Scientist: The target is the protein YffB: MTITMYGITNCDTIKKARAWLESHDVAYRFHDYRVEGLEADRLDGWSSKVGWEILLNKSSTTFRGLSDTDRLSLDETKAKALMLAKPTMIKRPVLDLGDRILVGFKPDVYQQAVGGLK

The starting binder is this nanobody: QLQLVESGGGLVQPGGSLRLSCEASGFTFSKNFMGWYRQAPGKQRELVAFILSYGPIFYADSVKGRFTISRDNAKNTVYLQMNSLRPEDTAIYYCAAIAVKSGRVGRYWGKGTPVTVSS

Folding the sequences together gives this model.
Amino acid sequence: MTITMYGITNCDTIKKARAWLESHDVAYRFHDYRVEGLEADRLDGWSSKVGWEILLNKSSTTFRGLSDTDRLSLDETKAKALMLAKPTMIKRPVLDLGDRILVGFKPDVYQQAVGGLK
Amino acid sequence: QLQLVESGGGLVQPGGSLRLSCEASGFTFSKNFMGWYRQAPGKQRELVAFILSYGPIFYADSVKGRFTISRDNAKNTVYLQMNSLRPEDTAIYYCAAIAVKSGRVGRYWGKGTPVTVSS
């Protein structure tokens, strides 16, 4: 089983999540959106598992730059297009476990999901 | 099959203007999302501007007030009007389309058009 964490390296939450996995001897690969991009099928898979509303980072600069009308009229189609165009609009980290994903970092959630793998 | 063809790049002096065009084929253009990205030498590709079916929704901070994205659905074409060009705008500019079909999303790239801003 290959565990992949998605995000950007200069994010404090990413640094905390990586430190947690490493200190608990959990093997993982890091996928930096800015280096490797994001495939459309990957985003579709995440959206089908947790929904676009869970994935969308409303705190991102891109989201805050939307007009009030565009923010109020968001739907799955628009959200997916925005997140694919600008992956910083996706909450980070996303920890992909294969059969499910974790969005954001909480130590107790990580412990429950992957803390016993090694 | 979706195809994107960029044009309008070239060499221009600082302060000059260029208009990039991207003609799309192989999908219903009016329902798709279009954008312009750029990649400067030695740098990662970055989103410059993005437009939905009903209007522009994003400009990079470095281009706000200077660049305007627009579309002509009758011609299946998206444009990037670049004014007050600076040497740091030098890059290969890529058109991108994001199409959604039956809830699935896909992204498509053009081949790019080079823009050089130099004295």

Where do they meet?

Colleague: On a largely helical surface of YffB. Numbering runs sequentially along each chain, without an antibody scheme. The target's Ala81, Leu82, Leu84 and Ala85 form a hydrophobic patch, covered by the binder's Phe33 in CDR1, Phe50 and Ile57 in CDR2, and Ile98, Val105 and Arg107 in CDR3. Charged target residues, including Asp41, Asp70, Lys80 and Lys86, lie around it. The structures, and each change's effect on binding, are computed rather than measured.

Scientist: Call the best design so far the template. What happens with p.Val105Trp and p.Gly106Asp together?

Colleague: The pair is expected to reduce affinity. In CDR3, Val105 rests against the target's Lys80 and Leu84, while Gly106 grazes its Ala40 and Leu84. The variant cannot be placed reliably. A bulky indole or an acid beside nonpolar residues could be responsible, but this step does not separate them.

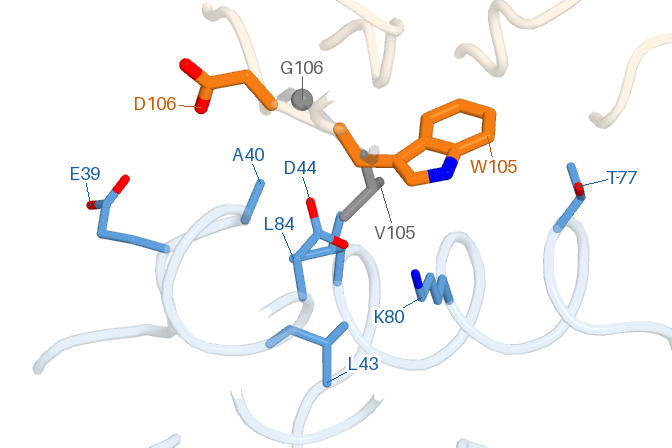
The p.Val105Trp and p.Gly106Asp substitutions near target Ala40, Lys80 and Leu84, with old side chains gray, new ones orange and target residues blue. Here and below, any dashes link polar atoms that lie close in one sampled model; some don't hold up in repeat predictions, and the text doesn't count them.

Scientist: And p.Arg107Ala, in the same loop?

Colleague: That scores below the template. Arg107 lies against the target's Leu84 and donates a hydrogen bond to its backbone. A methyl side chain has neither the reach nor the donor, which may be why no dependable binding arrangement emerges.

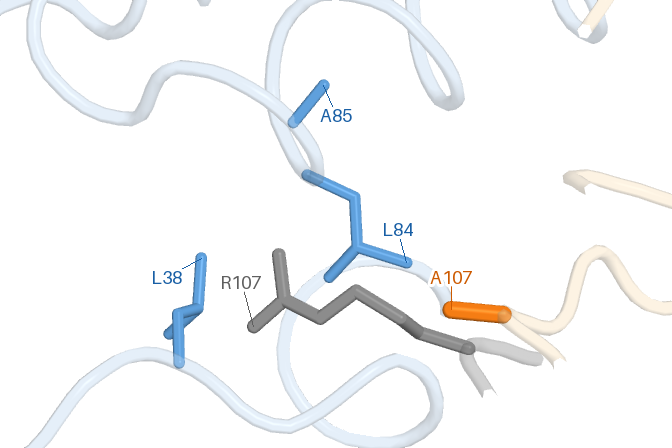
The p.Arg107Ala substitution beside target Leu38, Leu84 and Ala85.

Scientist: What about p.Gly55Pro in CDR2?

Colleague: This variant is expected to be a much stronger binder and becomes the template. Neither residue touches the target consistently. The binder's Phe50 gains contact with target Ala81, while its Tyr54 and Ile57 loosen from target Asp70 and Leu66, respectively. Those changes hardly explain so large a gain. Proline restricts the backbone, so it may hold the loop in a favorable shape.

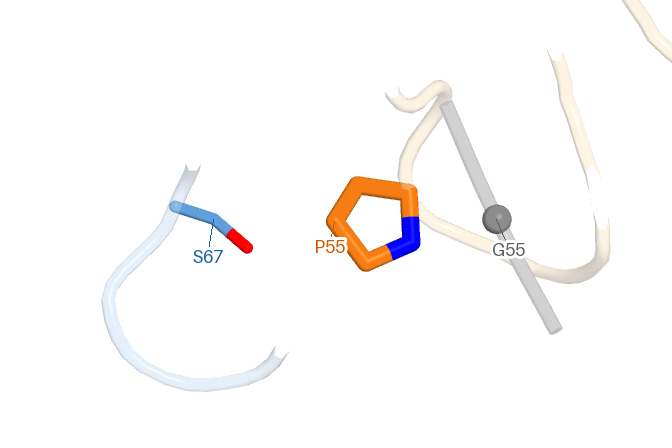
The p.Gly55Pro substitution with target Ser67.

Scientist: How does p.Phe33Tyr fare in CDR1?

Colleague: The predicted effect is negative. Phe33 sits against the target's Thr77, Lys78 and Ala81. Tyrosine instead meets Asp70, Ala81 and Leu82, hydrogen bonding to Asp70, and the binder shifts. CDR2 gains contacts with target Leu66 and Asp70, but binder Leu47 and Phe50 lose contacts on the hydrophobic patch. Accommodating the hydroxyl seems to cost central packing.

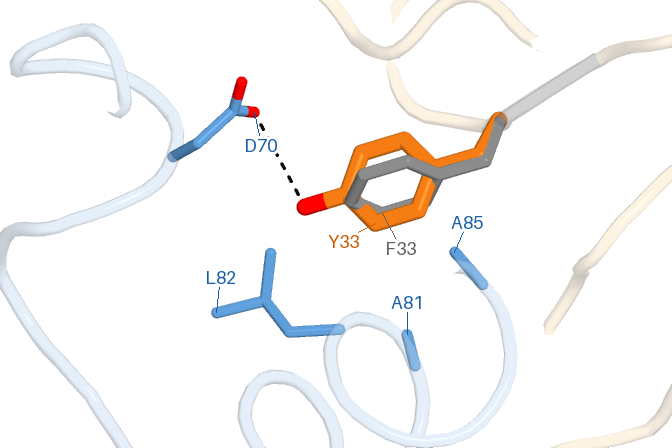
The p.Phe33Tyr substitution near target Asp70, Ala81 and Leu82, with the old binder laid onto the new pose.

Scientist: What does p.Arg107Met do?

Colleague: It is predicted to be harmful. In this template, Arg107 hydrogen bonds to the backbones of target Leu38 and Leu84. Methionine still leans on Leu84 but cannot supply those bonds, and binder Leu47 parts from target Ala85. A long, flexible chain alone appears insufficient.

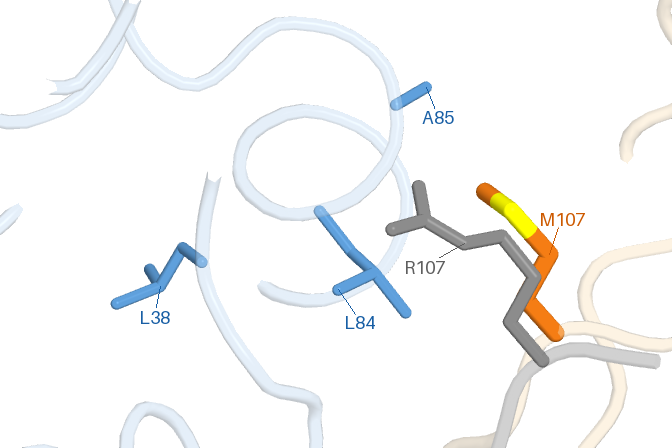
The p.Arg107Met substitution facing target Leu38, Leu84 and Ala85.

Scientist: And p.Phe33Gln?

Colleague: It is expected to be a far weaker binder. The ring that covers target Thr77, Lys78 and Ala81 is gone, and the complex becomes uncertain. A flexible, polar amide is probably a poor substitute for that flat, nonpolar surface.

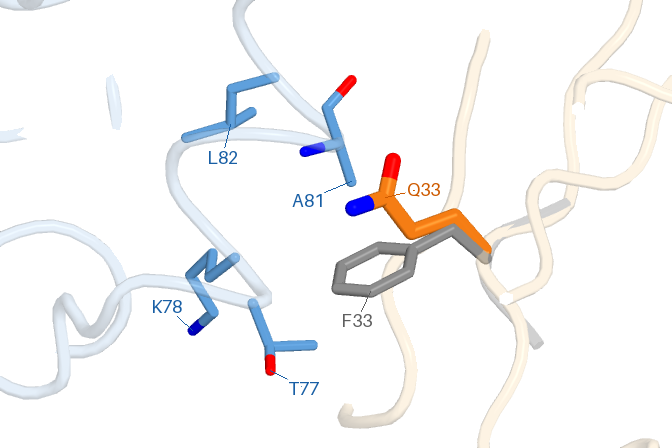
The p.Phe33Gln variant laid onto the earlier design's pose, near target Thr77, Lys78 and Ala81.

Scientist: What comes of p.Ile57Arg in CDR2?

Colleague: It scores far below the template. Ile57 only brushes target Leu66, Asp70 and Leu82, and arginine finds no lasting partner, even with that aspartate nearby. The binder's Leu52 and Ser53 gain contacts, but its Leu47, Phe50 and Val105 lose their hold on target Ala85, Ala81 and Ala40, respectively. A charge beside the target's leucines may unsettle the wider interface.

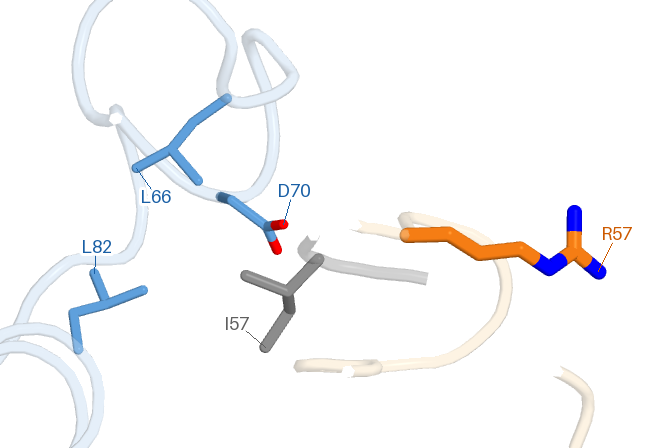
The p.Ile57Arg substitution near target Leu66, Asp70 and Leu82.

Scientist: How about p.Arg107Phe?

Colleague: That is expected to reduce affinity sharply, and the binder has no convincing placement. A phenyl ring cannot reproduce arginine's hydrogen bonds to the backbone at target Leu38 and Leu84, and its rigid shape may also fit poorly.

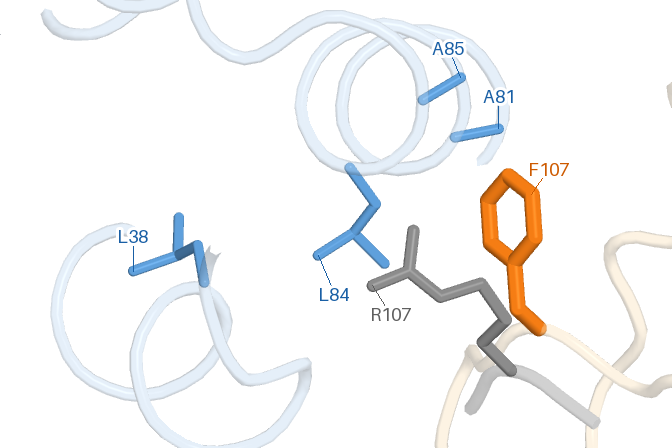
The p.Arg107Phe substitution with target Leu38, Ala81, Leu84 and Ala85.

Scientist: Elsewhere in CDR3, what about p.Arg104Asn?

Colleague: Its predicted effect is negative. Arg104 forms a salt bridge with target Asp41, whereas the shorter, neutral asparagine touches Asp44. Binder Val105 picks up contact with target Lys80, but that apparently does not repay the lost charge pairing.

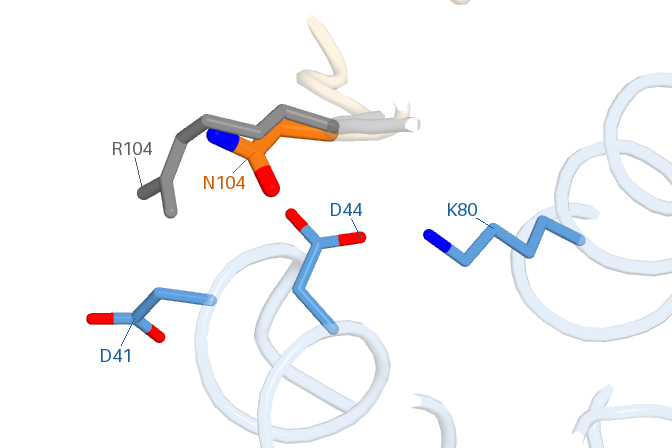
The p.Arg104Asn substitution beside target Asp41, Asp44 and Lys80.

Scientist: And next door, p.Gly103Leu?

Colleague: It is predicted to be harmless but no improvement, so the template stays. The binder's backbone here hydrogen bonds to target Lys80 with either residue. Leucine adds contact with target Glu76, but a nonpolar group probably gains little against an acidic side chain.

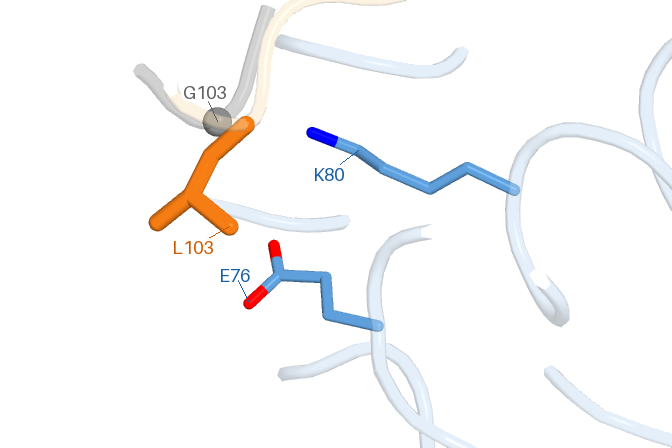
The p.Gly103Leu substitution with target Glu76 and Lys80.

Scientist: What happens with p.Arg107Trp?

Colleague: The variant is expected to be a much weaker binder, and its position on the target is unresolved. Tryptophan has a hydrogen bond donor, but one fixed in a bulky ring presumably cannot reach the backbone at target Leu38 and Leu84 as arginine does.

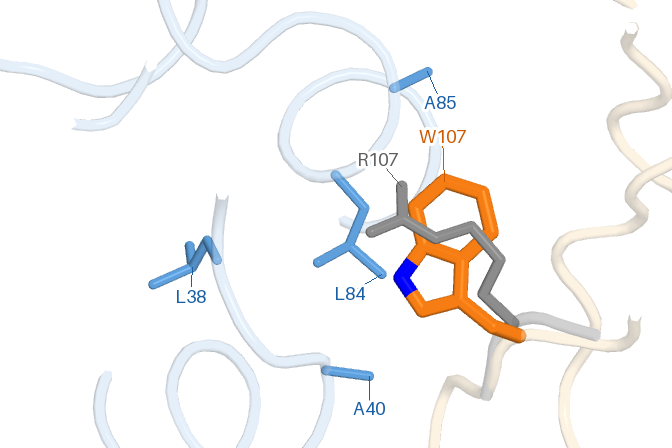
The p.Arg107Trp substitution among target Leu38, Ala40, Leu84 and Ala85.

Scientist: This step pairs p.Phe58Tyr in CDR2 with p.Gly106Ala in CDR3. What is the result?

Colleague: Together they are expected to enhance affinity, and both enter the template. Tyr58 lies against target Thr62 and Lys86 just as phenylalanine does, and Ala106, like glycine, only skims target Ala40 and Leu84. Binder Val105 gains contact with target Lys80. The hydroxyl may suit its polar neighbors, or alanine may steady the loop, but neither can be credited alone.

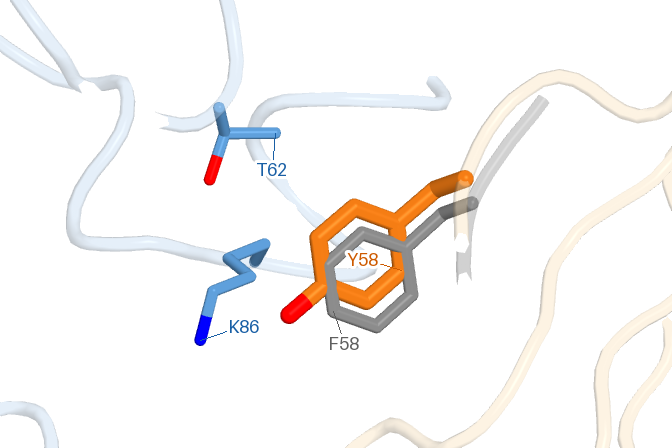
The p.Phe58Tyr substitution beside target Thr62 and Lys86.

Scientist: What does p.Pro56His do in CDR2?

Colleague: It is predicted to be very harmful. Proline scarcely reaches target Asp70, while histidine rests against it and forms a hydrogen bond. Binder Leu52 gains contact with target Leu82, but binder Phe50 loses target Ala81. The added contacts may matter less than that central packing or proline's restraint on the loop.

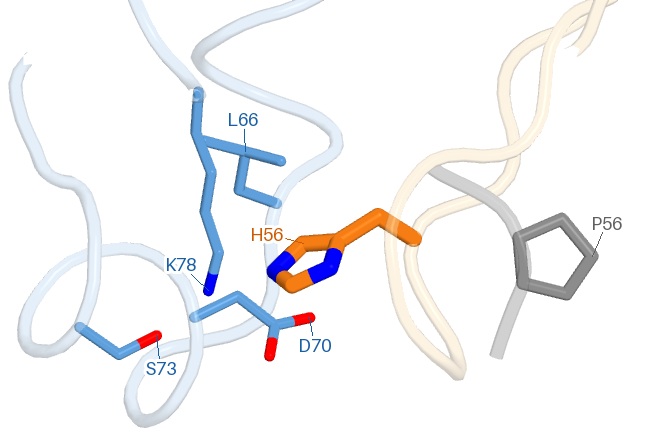
The p.Pro56His substitution near target Leu66, Asp70, Ser73 and Lys78.

Scientist: And p.Gly103Arg?

Colleague: It scores about level with the template and is not kept. The backbone bond to target Lys80 persists, and arginine adds packing and a salt bridge with target Glu76. Pairing charges means stripping some water from both, which may cancel the benefit here.

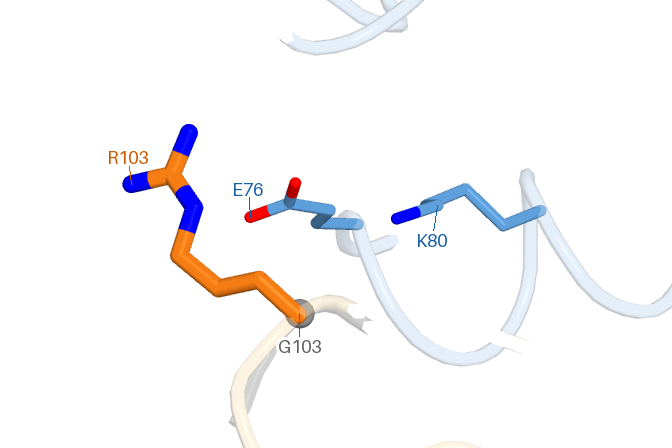
The p.Gly103Arg substitution facing target Glu76 and Lys80.

Scientist: How does p.Ala106Ile compare?

Colleague: It is expected to be a weaker binder. Alanine lightly touches target Ala40 and Leu84, yet the larger isoleucine makes no consistent contact. The contacts say little more, though a branched side chain might disturb the shape of CDR3.

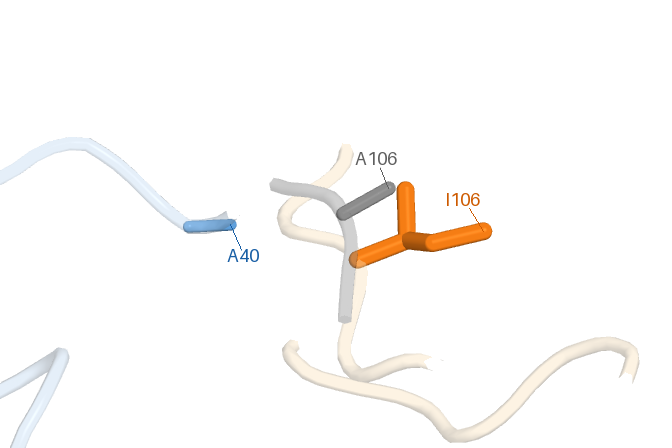
The p.Ala106Ile substitution with target Ala40.

Scientist: What about p.Tyr58Phe combined with p.Val105Ile?

Colleague: The predicted effect is neutral, so the template is unchanged. Either ring meets target Thr62 and Lys86. Ile105 keeps valine's contacts with target Ala40, Lys80 and Leu84, plus its backbone hydrogen bond to Asp44. This hints that the Tyr58 hydroxyl is dispensable, although the two substitutions could offset each other.

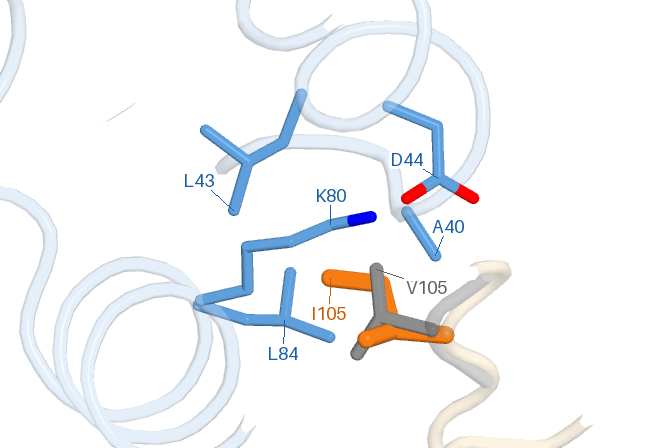
The p.Val105Ile substitution among target Ala40, Asp44, Lys80 and Leu84.

Scientist: And p.Phe33Glu?

Colleague: That is expected to reduce affinity greatly, leaving no trustworthy model of the complex. Glutamate removes the ring lying on target Thr77, Lys78 and Ala81. Despite the nearby lysine, this position seems to need nonpolar surface more than an opposite charge.

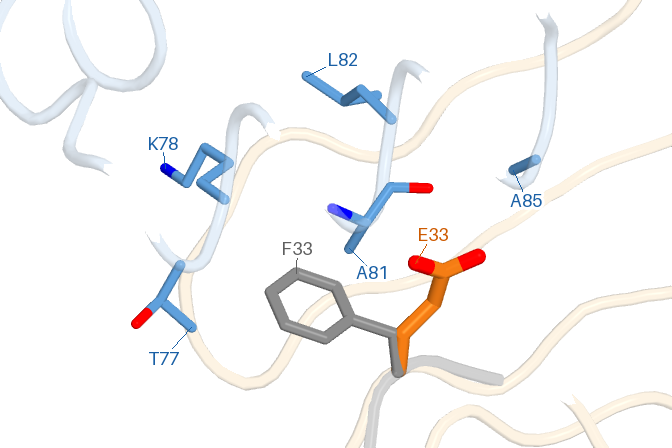
The p.Phe33Glu variant laid onto the earlier design's pose, beside target Thr77, Lys78 and Ala81.

Scientist: What does p.Ile57Leu give?

Colleague: It is predicted to be helpful and is carried forward. Ile57 contacts target Leu82, whereas leucine reaches both Leu66 and Leu82. The side chains are isomers, so moving the branch farther from the backbone probably gives a better fit between the target's leucines.

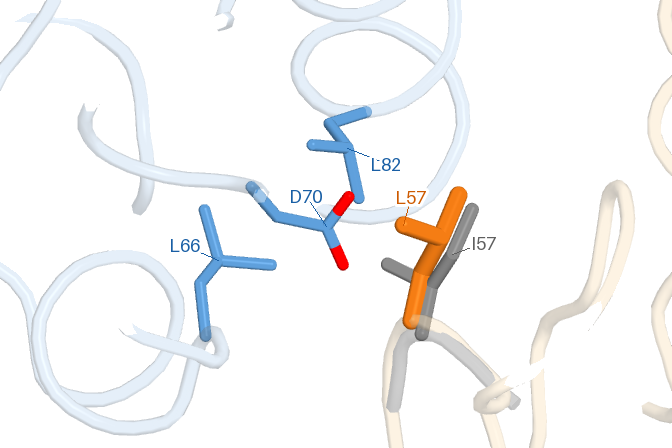
The p.Ile57Leu substitution with target Leu66, Asp70 and Leu82.

Scientist: And p.Leu57Val together with p.Arg107Ala?

Colleague: The pair scores far below the template. The shorter Val57 retains target Leu66 but loses Leu82. Ala107 gives up the bonds to the backbone at target Leu38 and Leu84 and only grazes Leu84. Binder Phe33 also loses target Thr77. Since p.Arg107Ala alone is unfavorable in the starting design, it probably contributes, but valine's share is unknown.

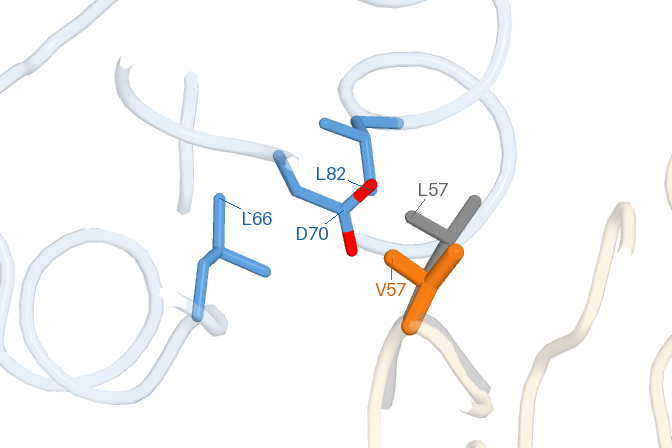
The p.Leu57Val substitution near target Leu66, Asp70 and Leu82.

Scientist: Which design is best overall?

Colleague: The one carrying p.Gly55Pro, p.Ile57Leu, p.Phe58Tyr and p.Gly106Ala. It is expected to be a much stronger binder than the start, and its interface is predicted with confidence. Its sequence is: QLQLVESGGGLVQPGGSLRLSCEASGFTFSKNFMGWYRQAPGKQRELVAFILSYPPLYYADSVKGRFTISRDNAKNTVYLQMNSLRPEDTAIYYCAAIAVKSGRVARYWGKGTPVTVSS

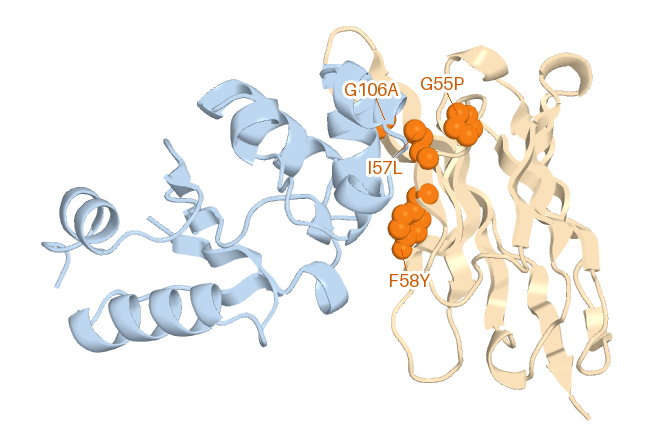
The whole final complex, with the target pale blue, the binder pale orange and side chains that differ from the start as orange spheres.

Scientist: So what does this target want from a binder?

Colleague: The predictions favor nonpolar cover over the target's Ala81, Leu82, Leu84 and Ala85, supplied by the binder's Phe33, Leu47, Phe50, Leu57, Ile98 and Val105. Binder position 33 does best with phenylalanine, and position 57 with a leucine that also reaches target Leu66. Arg107, bonded to the target backbone at Leu38 and Leu84, outperforms every replacement tried. Around these, the modelled binder sets an aromatic residue at 58 against target Thr62 and Lys86, and its framework Tyr37 bonds to the backbone of target Ala85.

In the binder's loops, the predictions favor prolines at 55 and 56 and a small residue at 106, probably for shape. Arginine is preferred to asparagine at 104, although its salt bridge is not among the final contacts, and 103 accepts leucine or arginine without benefit. They argue against polar or charged groups at 33, arginine at 57, nonpolar or aromatic replacements at 107, and new hydrogen bonds to target Asp70 that come at the expense of packing on the hydrophobic patch.